# Fitting a minibinder to a heptose phosphatase

A surface that mixes charged loops with exposed hydrophobic side chains poses an awkward chemical problem: a binder has to displace water from both and offer each something in return. Here that surface belongs to D,D-heptose 1,7-bisphosphate phosphatase from Bacteroidota, and the binder is a helical protein of 93 residues. Every structure and binding outcome below is computed rather than measured.

Target sequence: MNSNKRFALFLDRDGVINRRVVGGYVVRPSEFEFLPGVLEAFSIFSKLFYPIIIVTNQQGISKGKMTEEQLTEIHSYMKEEILKAGGEIHAIYHCPHLRSSGSTCRKPRPGMALRARRDFPELNFKHSVMVGDMISDMVFGHNLKMITVLIGNEEFARKYPKLIDYRFNSLIEFSNFLSATIMNHQSEI

Starting binder: MSEVEEVKMAAEEYIEKGLEEVGYLAEFLLKLYQKDLSDEEIEEEIKKDYKKRGGKLSLGIIEELLIEIADIFDDGEKPERIARVYEKVAKSQ

Here is the predicted structure of the unmutated complex.
Amino acid sequence: MNSNKRFALFLDRDGVINRRVVGGYVVRPSEFEFLPGVLEAFSIFSKLFYPIIIVTNQQGISKGKMTEEQLTEIHSYMKEEILKAGGEIHAIYHCPHLRSSGSTCRKPRPGMALRARRDFPELNFKHSVMVGDMISDMVFGHNLKMITVLIGNEEFARKYPKLIDYRFNSLIEFSNFLSATIMNHQSEI
Amino acid sequence: MSEVEEVKMAAEEYIEKGLEEVGYLAEFLLKLYQKDLSDEEIEEEIKKDYKKRGGKLSLGIIEELLIEIADIFDDGEKPERIARVYEKVAKSQ
């Protein structure tokens, strides 16, 4: 076991890793645009976390806007570019269902995290970080007792301090914070 | 199950989780979305709500909920238009 990698990292995809298509869907790799600094951030995360897991709501599949095969192509592209940059993603979970389906996999419900724990038996949610840009991500992480990180608006984070543990403008800002914080803790103990 | 019901279910979930303002705003924004309003009429509705709630715009929450509505209705145009009116009102306050 990597003793320096006691924490798992959970991330949303849209609005965290790639630019969100508001009112639509990324349906092919050519539409997948990495947000600034994300590839560099993943190279840092790969040194700090195991496993690194994506949890993404993808209702476009149930709406007939894309297929499972198209989503697989998008995620293969995403993983390849992250790998080229020195990062890694250990698993990707998606939920294809609408909220109205009653499915437990759609965030903020915990189904994708529970599946991840089945696949990674040493995973401990209390030693996990959830990074997202939406309220549903913060509720997902909070209910599982994860550390919650918002990529988003400061007003939102100030209003819900019990729900949101940290807030940054970007994933690269979060990765830089981690590098500084972990270095300081390691040097003190 | 309709898009309207999806937004109402989201609002109910937020209230259940103790996020009452988020649930209220989801329903308010749904109401704005469903009406055929001009930008000026949207501004009037926002200002009425602002006064009713003691001068809280909650712009960050509004922006997130409009993204959710855009995704539920597969429509980026009208929610973005509503967001721009909110930003205009916020700057004038």

Each variant is built from the best design so far, the incumbent, and compared with it. Substitutions are always in the binder, and target residues are identified as such.

## 1. Y14->L and E68->D

Where does the variant with Y14->L and E68->D land relative to the incumbent?

Result: Far below it in the prediction. In the starting design, Y14 in helix 1 rests against target I135, and E68 in helix 4 forms a salt bridge with target R99. The variant cannot be placed reliably on the target. Shorter side chains may fail to reach those partners, but neither substitution can be singled out.

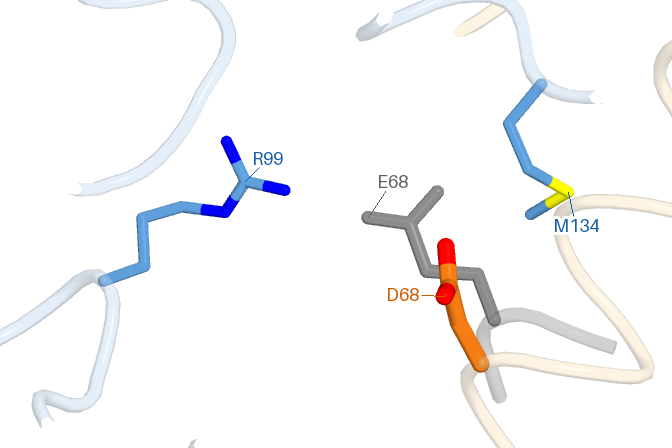
E68->D laid onto the earlier design's pose, with the old side chain gray, the new one orange, and target R99 and M134 blue. Here and below, any dashes link polar atoms that lie close in one sampled model; a bond that most other predictions lack is treated as absent in the text.

## 2. L19->F and A70->L

Tighter or looser binding after L19->F and A70->L?

Result: Much looser, as modelled. Binder loop residue L19 nestles against target Y160 and L163, while A70 in helix 4 just grazes target V22 and G23. No dependable complex emerges once both grow, perhaps because one or both sites lack room.

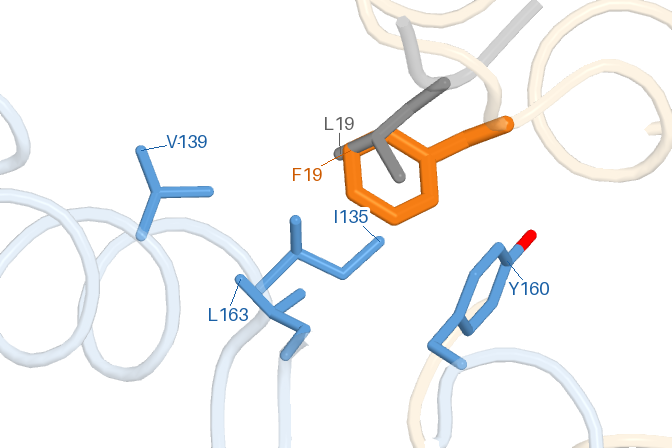
L19->F with target I135, V139, Y160 and L163.

## 3. L59->Y

After L59->Y, how well does this binder bind?

Result: Probably about as well as before, by the prediction, so the incumbent stays. L59 in helix 4 hydrogen-bonds to target E155 through its backbone. Tyrosine only brushes that residue, and the hydrogen bonds from binder S58 to target K159 and binder G60 to target E155 disappear. These bonds appear to contribute little.

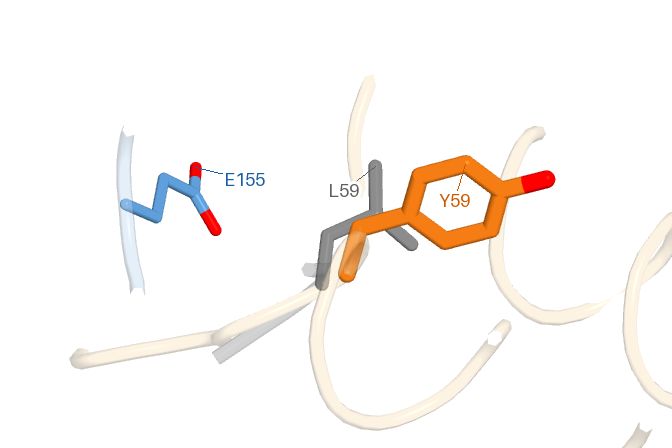
L59->Y with target E155.

## 4. V22->T

Where does V22->T land relative to the incumbent?

Result: Below it in predicted binding. Binder V22, in helix 2, lies against target I135 and Y160. Threonine trades that packing for a hydrogen bond to target Y160. Elsewhere, binder E6 and M9 lose contacts around target R99, although binder A70 and I72 gain packing. A hydroxyl may be poorly repaid for shedding water in this greasy spot.

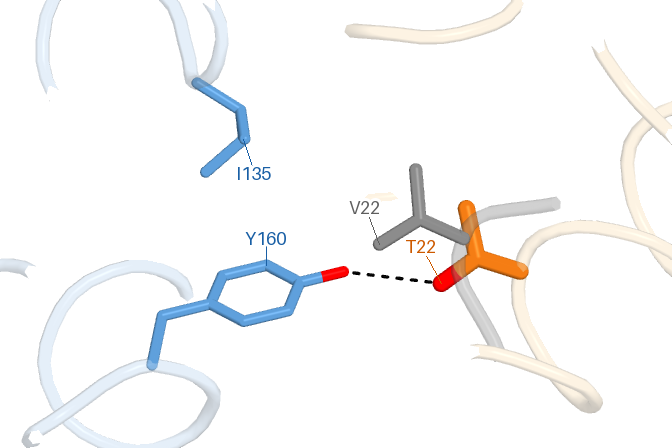
V22->T with target I135 and Y160.

## 5. I61->R and I67->G

Is binding tighter or looser after I61->R and I67->G?

Result: Predicted to be far looser. Both positions are in helix 4, where I61 leans on target K159 and Y160, and I67 on target M134. The variant finds no convincing binding position. Arginine may repel the lysine, and glycine removes packing and can weaken a helix, so either could be responsible.

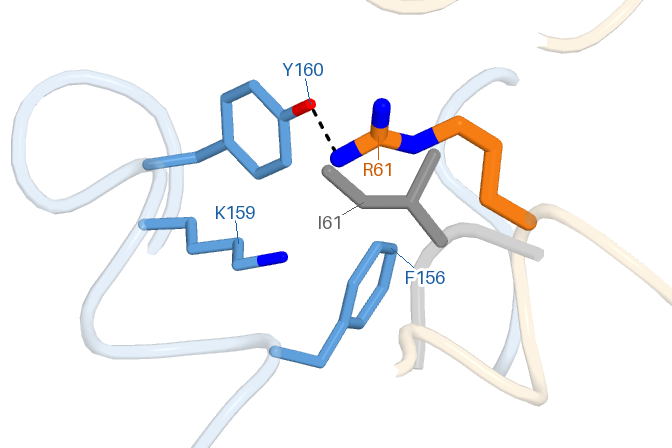
I61->R with target F156, K159 and Y160.

## 6. A10->D and L19->Y

How well does the binder bind with A10->D and L19->Y?

Result: Much less well than before, the prediction suggests. A10 in helix 1 sits against target R99, and binder L19 against target Y160 and L163. The variant's placement is too uncertain to read new contacts. Aspartate might seem a natural partner for arginine, but both substitutions add bulk and polarity where the fit may already be snug.

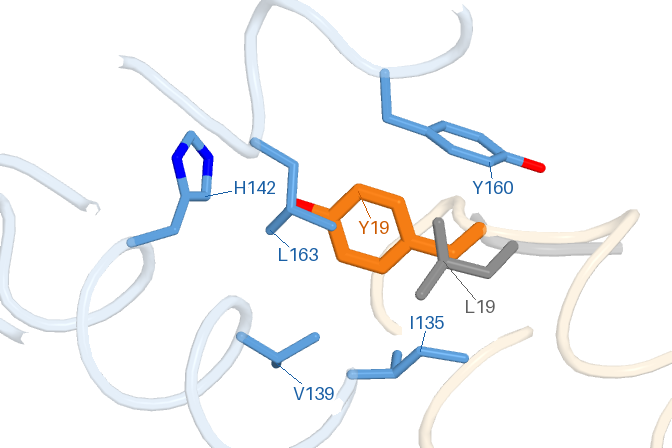
L19->Y with target I135, V139, H142, Y160 and L163.

## 7. L57->I and S58->E

Where do L57->I and S58->E put the design relative to the incumbent?

Result: Above it in the prediction, and both are carried forward. Binder loop position 57 has no lasting target contact before or after. Next door, S58 hydrogen-bonds to target K159, whereas E58 only skims target E155 and K159. Binder G60 and D71 also lose polar contacts, including D71's salt bridge with target R20. The contacts do not explain this gain.

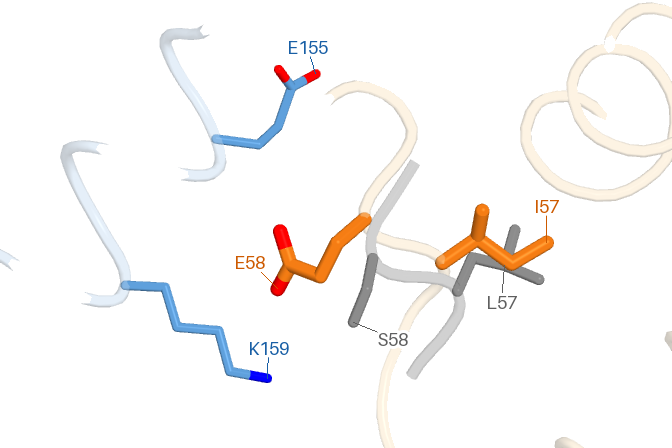
S58->E and L57->I with target E155 and K159.

## 8. V22->A and G60->P

Tighter or looser after V22->A and G60->P?

Result: Computed binding is far looser. Binder V22 contacts target I135 and Y160, while G60, early in helix 4, lies at the fringe of target N153 and E155. No reliable arrangement is found for the variant. Alanine trims a hydrophobic contact and proline constrains the backbone, but this pairing cannot separate their effects.

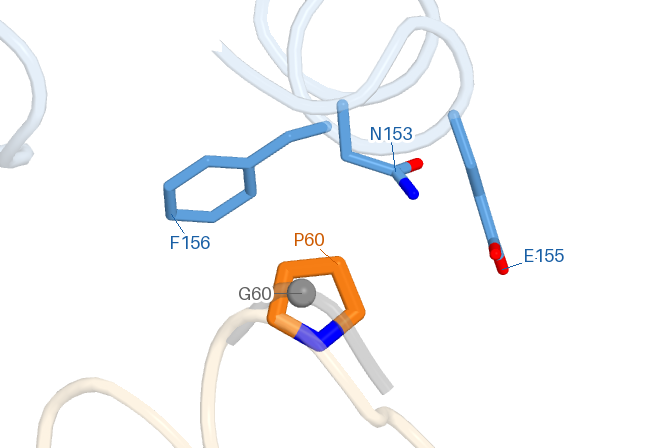
G60->P with target N153, E155 and F156.

## 9. G60->P

After G60->P alone, how well does the binder bind?

Result: It is expected to bind much less well. Glycine's light contact with target N153 and E155 again gives way to an uncertain complex, so proline is enough to account for the previous loss. Its ring may crowd the target or distort the start of helix 4.

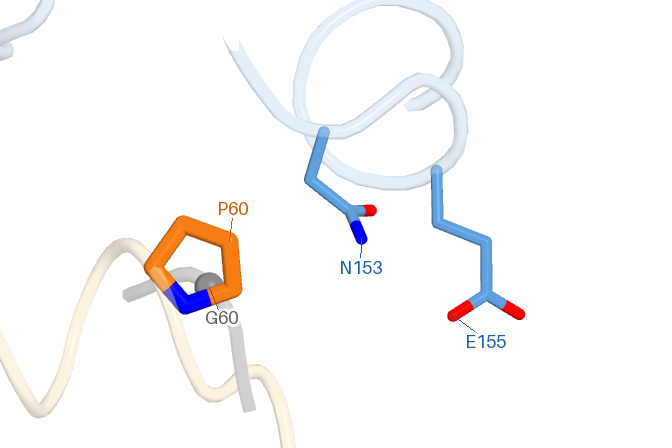
G60->P with target N153 and E155.

## 10. L19->A and V22->A

Where does the variant with L19->A and V22->A land?

Result: Far below the incumbent, as modelled. Binder L19 and V22 both meet target Y160, and the valine also reaches target I135. With both shortened, the binder has no well-defined place on the target, plausibly because too little hydrophobic surface remains to cover this patch.

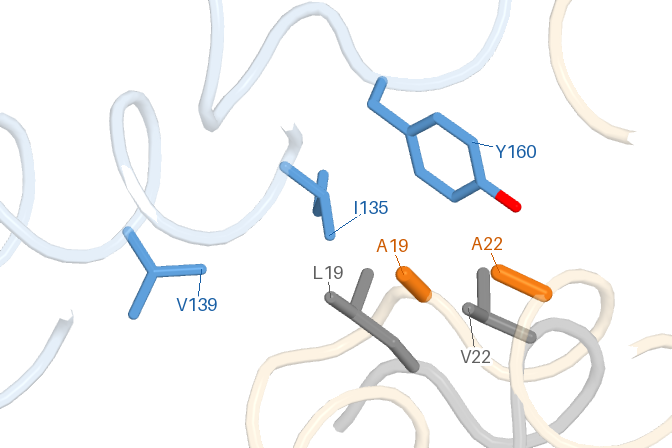
L19->A and V22->A with target I135, V139 and Y160.

## 11. V22->A

Tighter or looser binding after V22->A by itself?

Result: Neither, really, in the prediction, and valine stays. Alanine keeps only faint contact with target I135 and Y160, so valine's packing seems dispensable. Threonine's problem is therefore more likely polarity than lost packing. The loss in variant 10 points to L19->A, alone or in combination with V22->A.

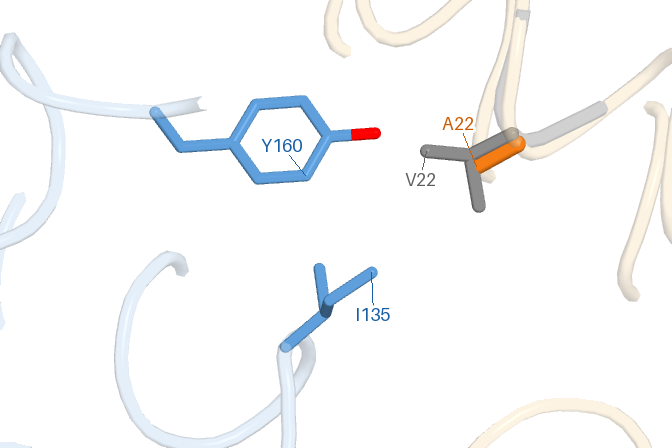
V22->A with target I135 and Y160.

## 12. E64->M

After E64->M, how well does this binder bind?

Result: Probably better than before, by the prediction, and methionine joins the incumbent. E64 in helix 4 lies against target M134 and I135 and hydrogen-bonds to the latter's backbone. Methionine gives up that bond, keeps the packing and extends it to target L150, N153 and F156. A flexible, nonpolar chain likely suits this largely hydrophobic pocket better than a charge does.

Elsewhere, binder L65 gains contact with target I135 as binder V22 loses it. Binder E6 settles against target R99, and binder D71 recovers its salt bridge with target R20.

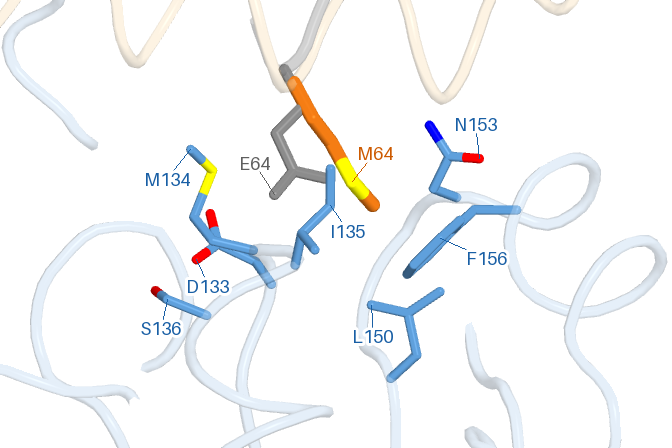
E64->M with target M134, I135, L150, N153 and F156.

## 13. D74->N

Where does D74->N land relative to the incumbent?

Result: Far below it in computed binding. Binder loop residue D74 hydrogen-bonds to target Y25 and forms salt bridges with target K63 and K65. Asparagine manages hydrogen bonds to target Y25 and K63 but no salt bridges, and binder D71 loses its backbone bond to target Q59. Since the side chains are similar in shape, the missing charge is the likely cause.

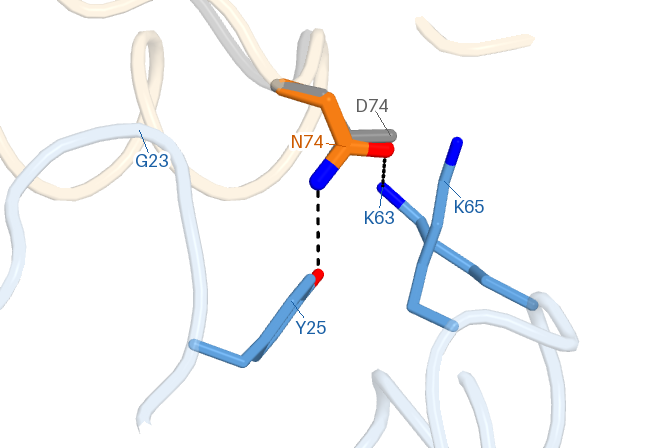
D74->N with target G23, Y25, K63 and K65.

## 14. K17->S

Does K17->S make binding tighter or looser?

Result: Tighter, as predicted, and serine is kept. Both side chains touch target V139 from helix 1, so the contacts offer no explanation. Removing a long, charged residue from beside a hydrophobic one might help, but that is conjecture.

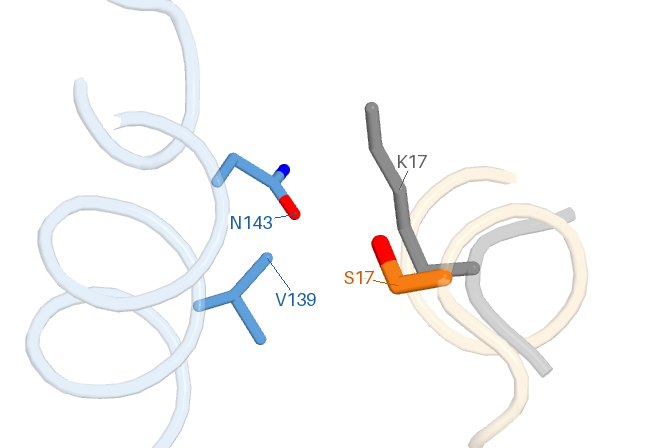
K17->S with target V139 and N143.

## 15. E58->H and M64->E

How well does the binder bind after E58->H and M64->E?

Result: Much less well in the prediction, so neither is kept. In the incumbent, E58 now forms a salt bridge with target K159 while sitting near the like charge of target E155. Histidine swaps that bridge for a hydrogen bond to target E155. Glutamate at binder position 64 still meets target M134 and I135 but loses target L150 and F156. Other losses include binder E13's salt bridge with target R109. Variant 12 makes losing methionine a likely contributor, though histidine may share the blame.

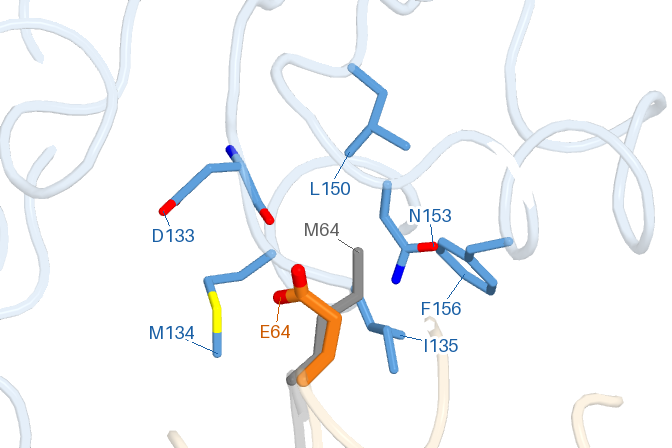
M64->E with target M134, I135, L150, N153 and F156.

## What this target wants

The best design is variant 14, which carries L57->I, S58->E, E64->M and K17->S and is predicted to bind far better than the start.

Final binder: MSEVEEVKMAAEEYIESGLEEVGYLAEFLLKLYQKDLSDEEIEEEIKKDYKKRGGKIELGIIEMLLIEIADIFDDGEKPERIARVYEKVAKSQ

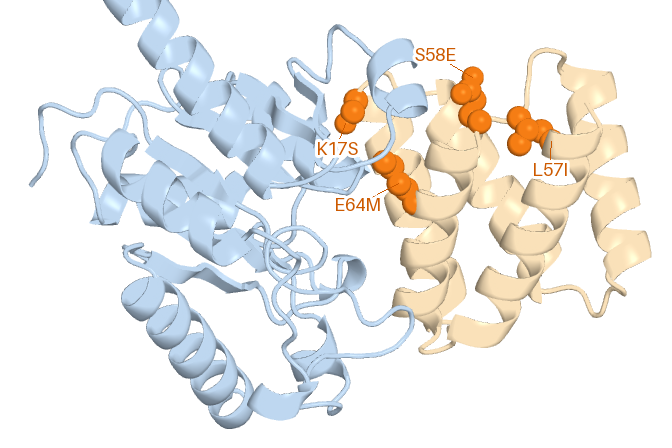
The final complex, with the target pale blue, the binder pale orange, and side chains that differ from the start as orange spheres.

The predictions favor nonpolar side chains over the target's hydrophobic patch. Methionine at binder position 64 reaches target L150 and F156, with binder Y14, I61, L65 and I67 packed nearby. Binder L19 covers target Y160 and L163. Every variant replacing it fares badly, though always alongside another substitution. Binder position 22 accepts valine or alanine, and position 17 does better with serine than lysine.

Opposite the target's basic residues, the predictions favor acids. The clearest case is binder D74, facing target K63 and K65. Binder E13 and E68 pair with target R99, binder D71 with target R20, and binder E21 and E58 with target K159, although none of these is tested alone.

The predictions argue against neutralizing binder position 74, placing proline at 60 or putting a polar threonine at 22. An added hydrogen bond is no assurance of better predicted binding: matching charge to charge, and nonpolar surface to nonpolar surface, is the better guide here.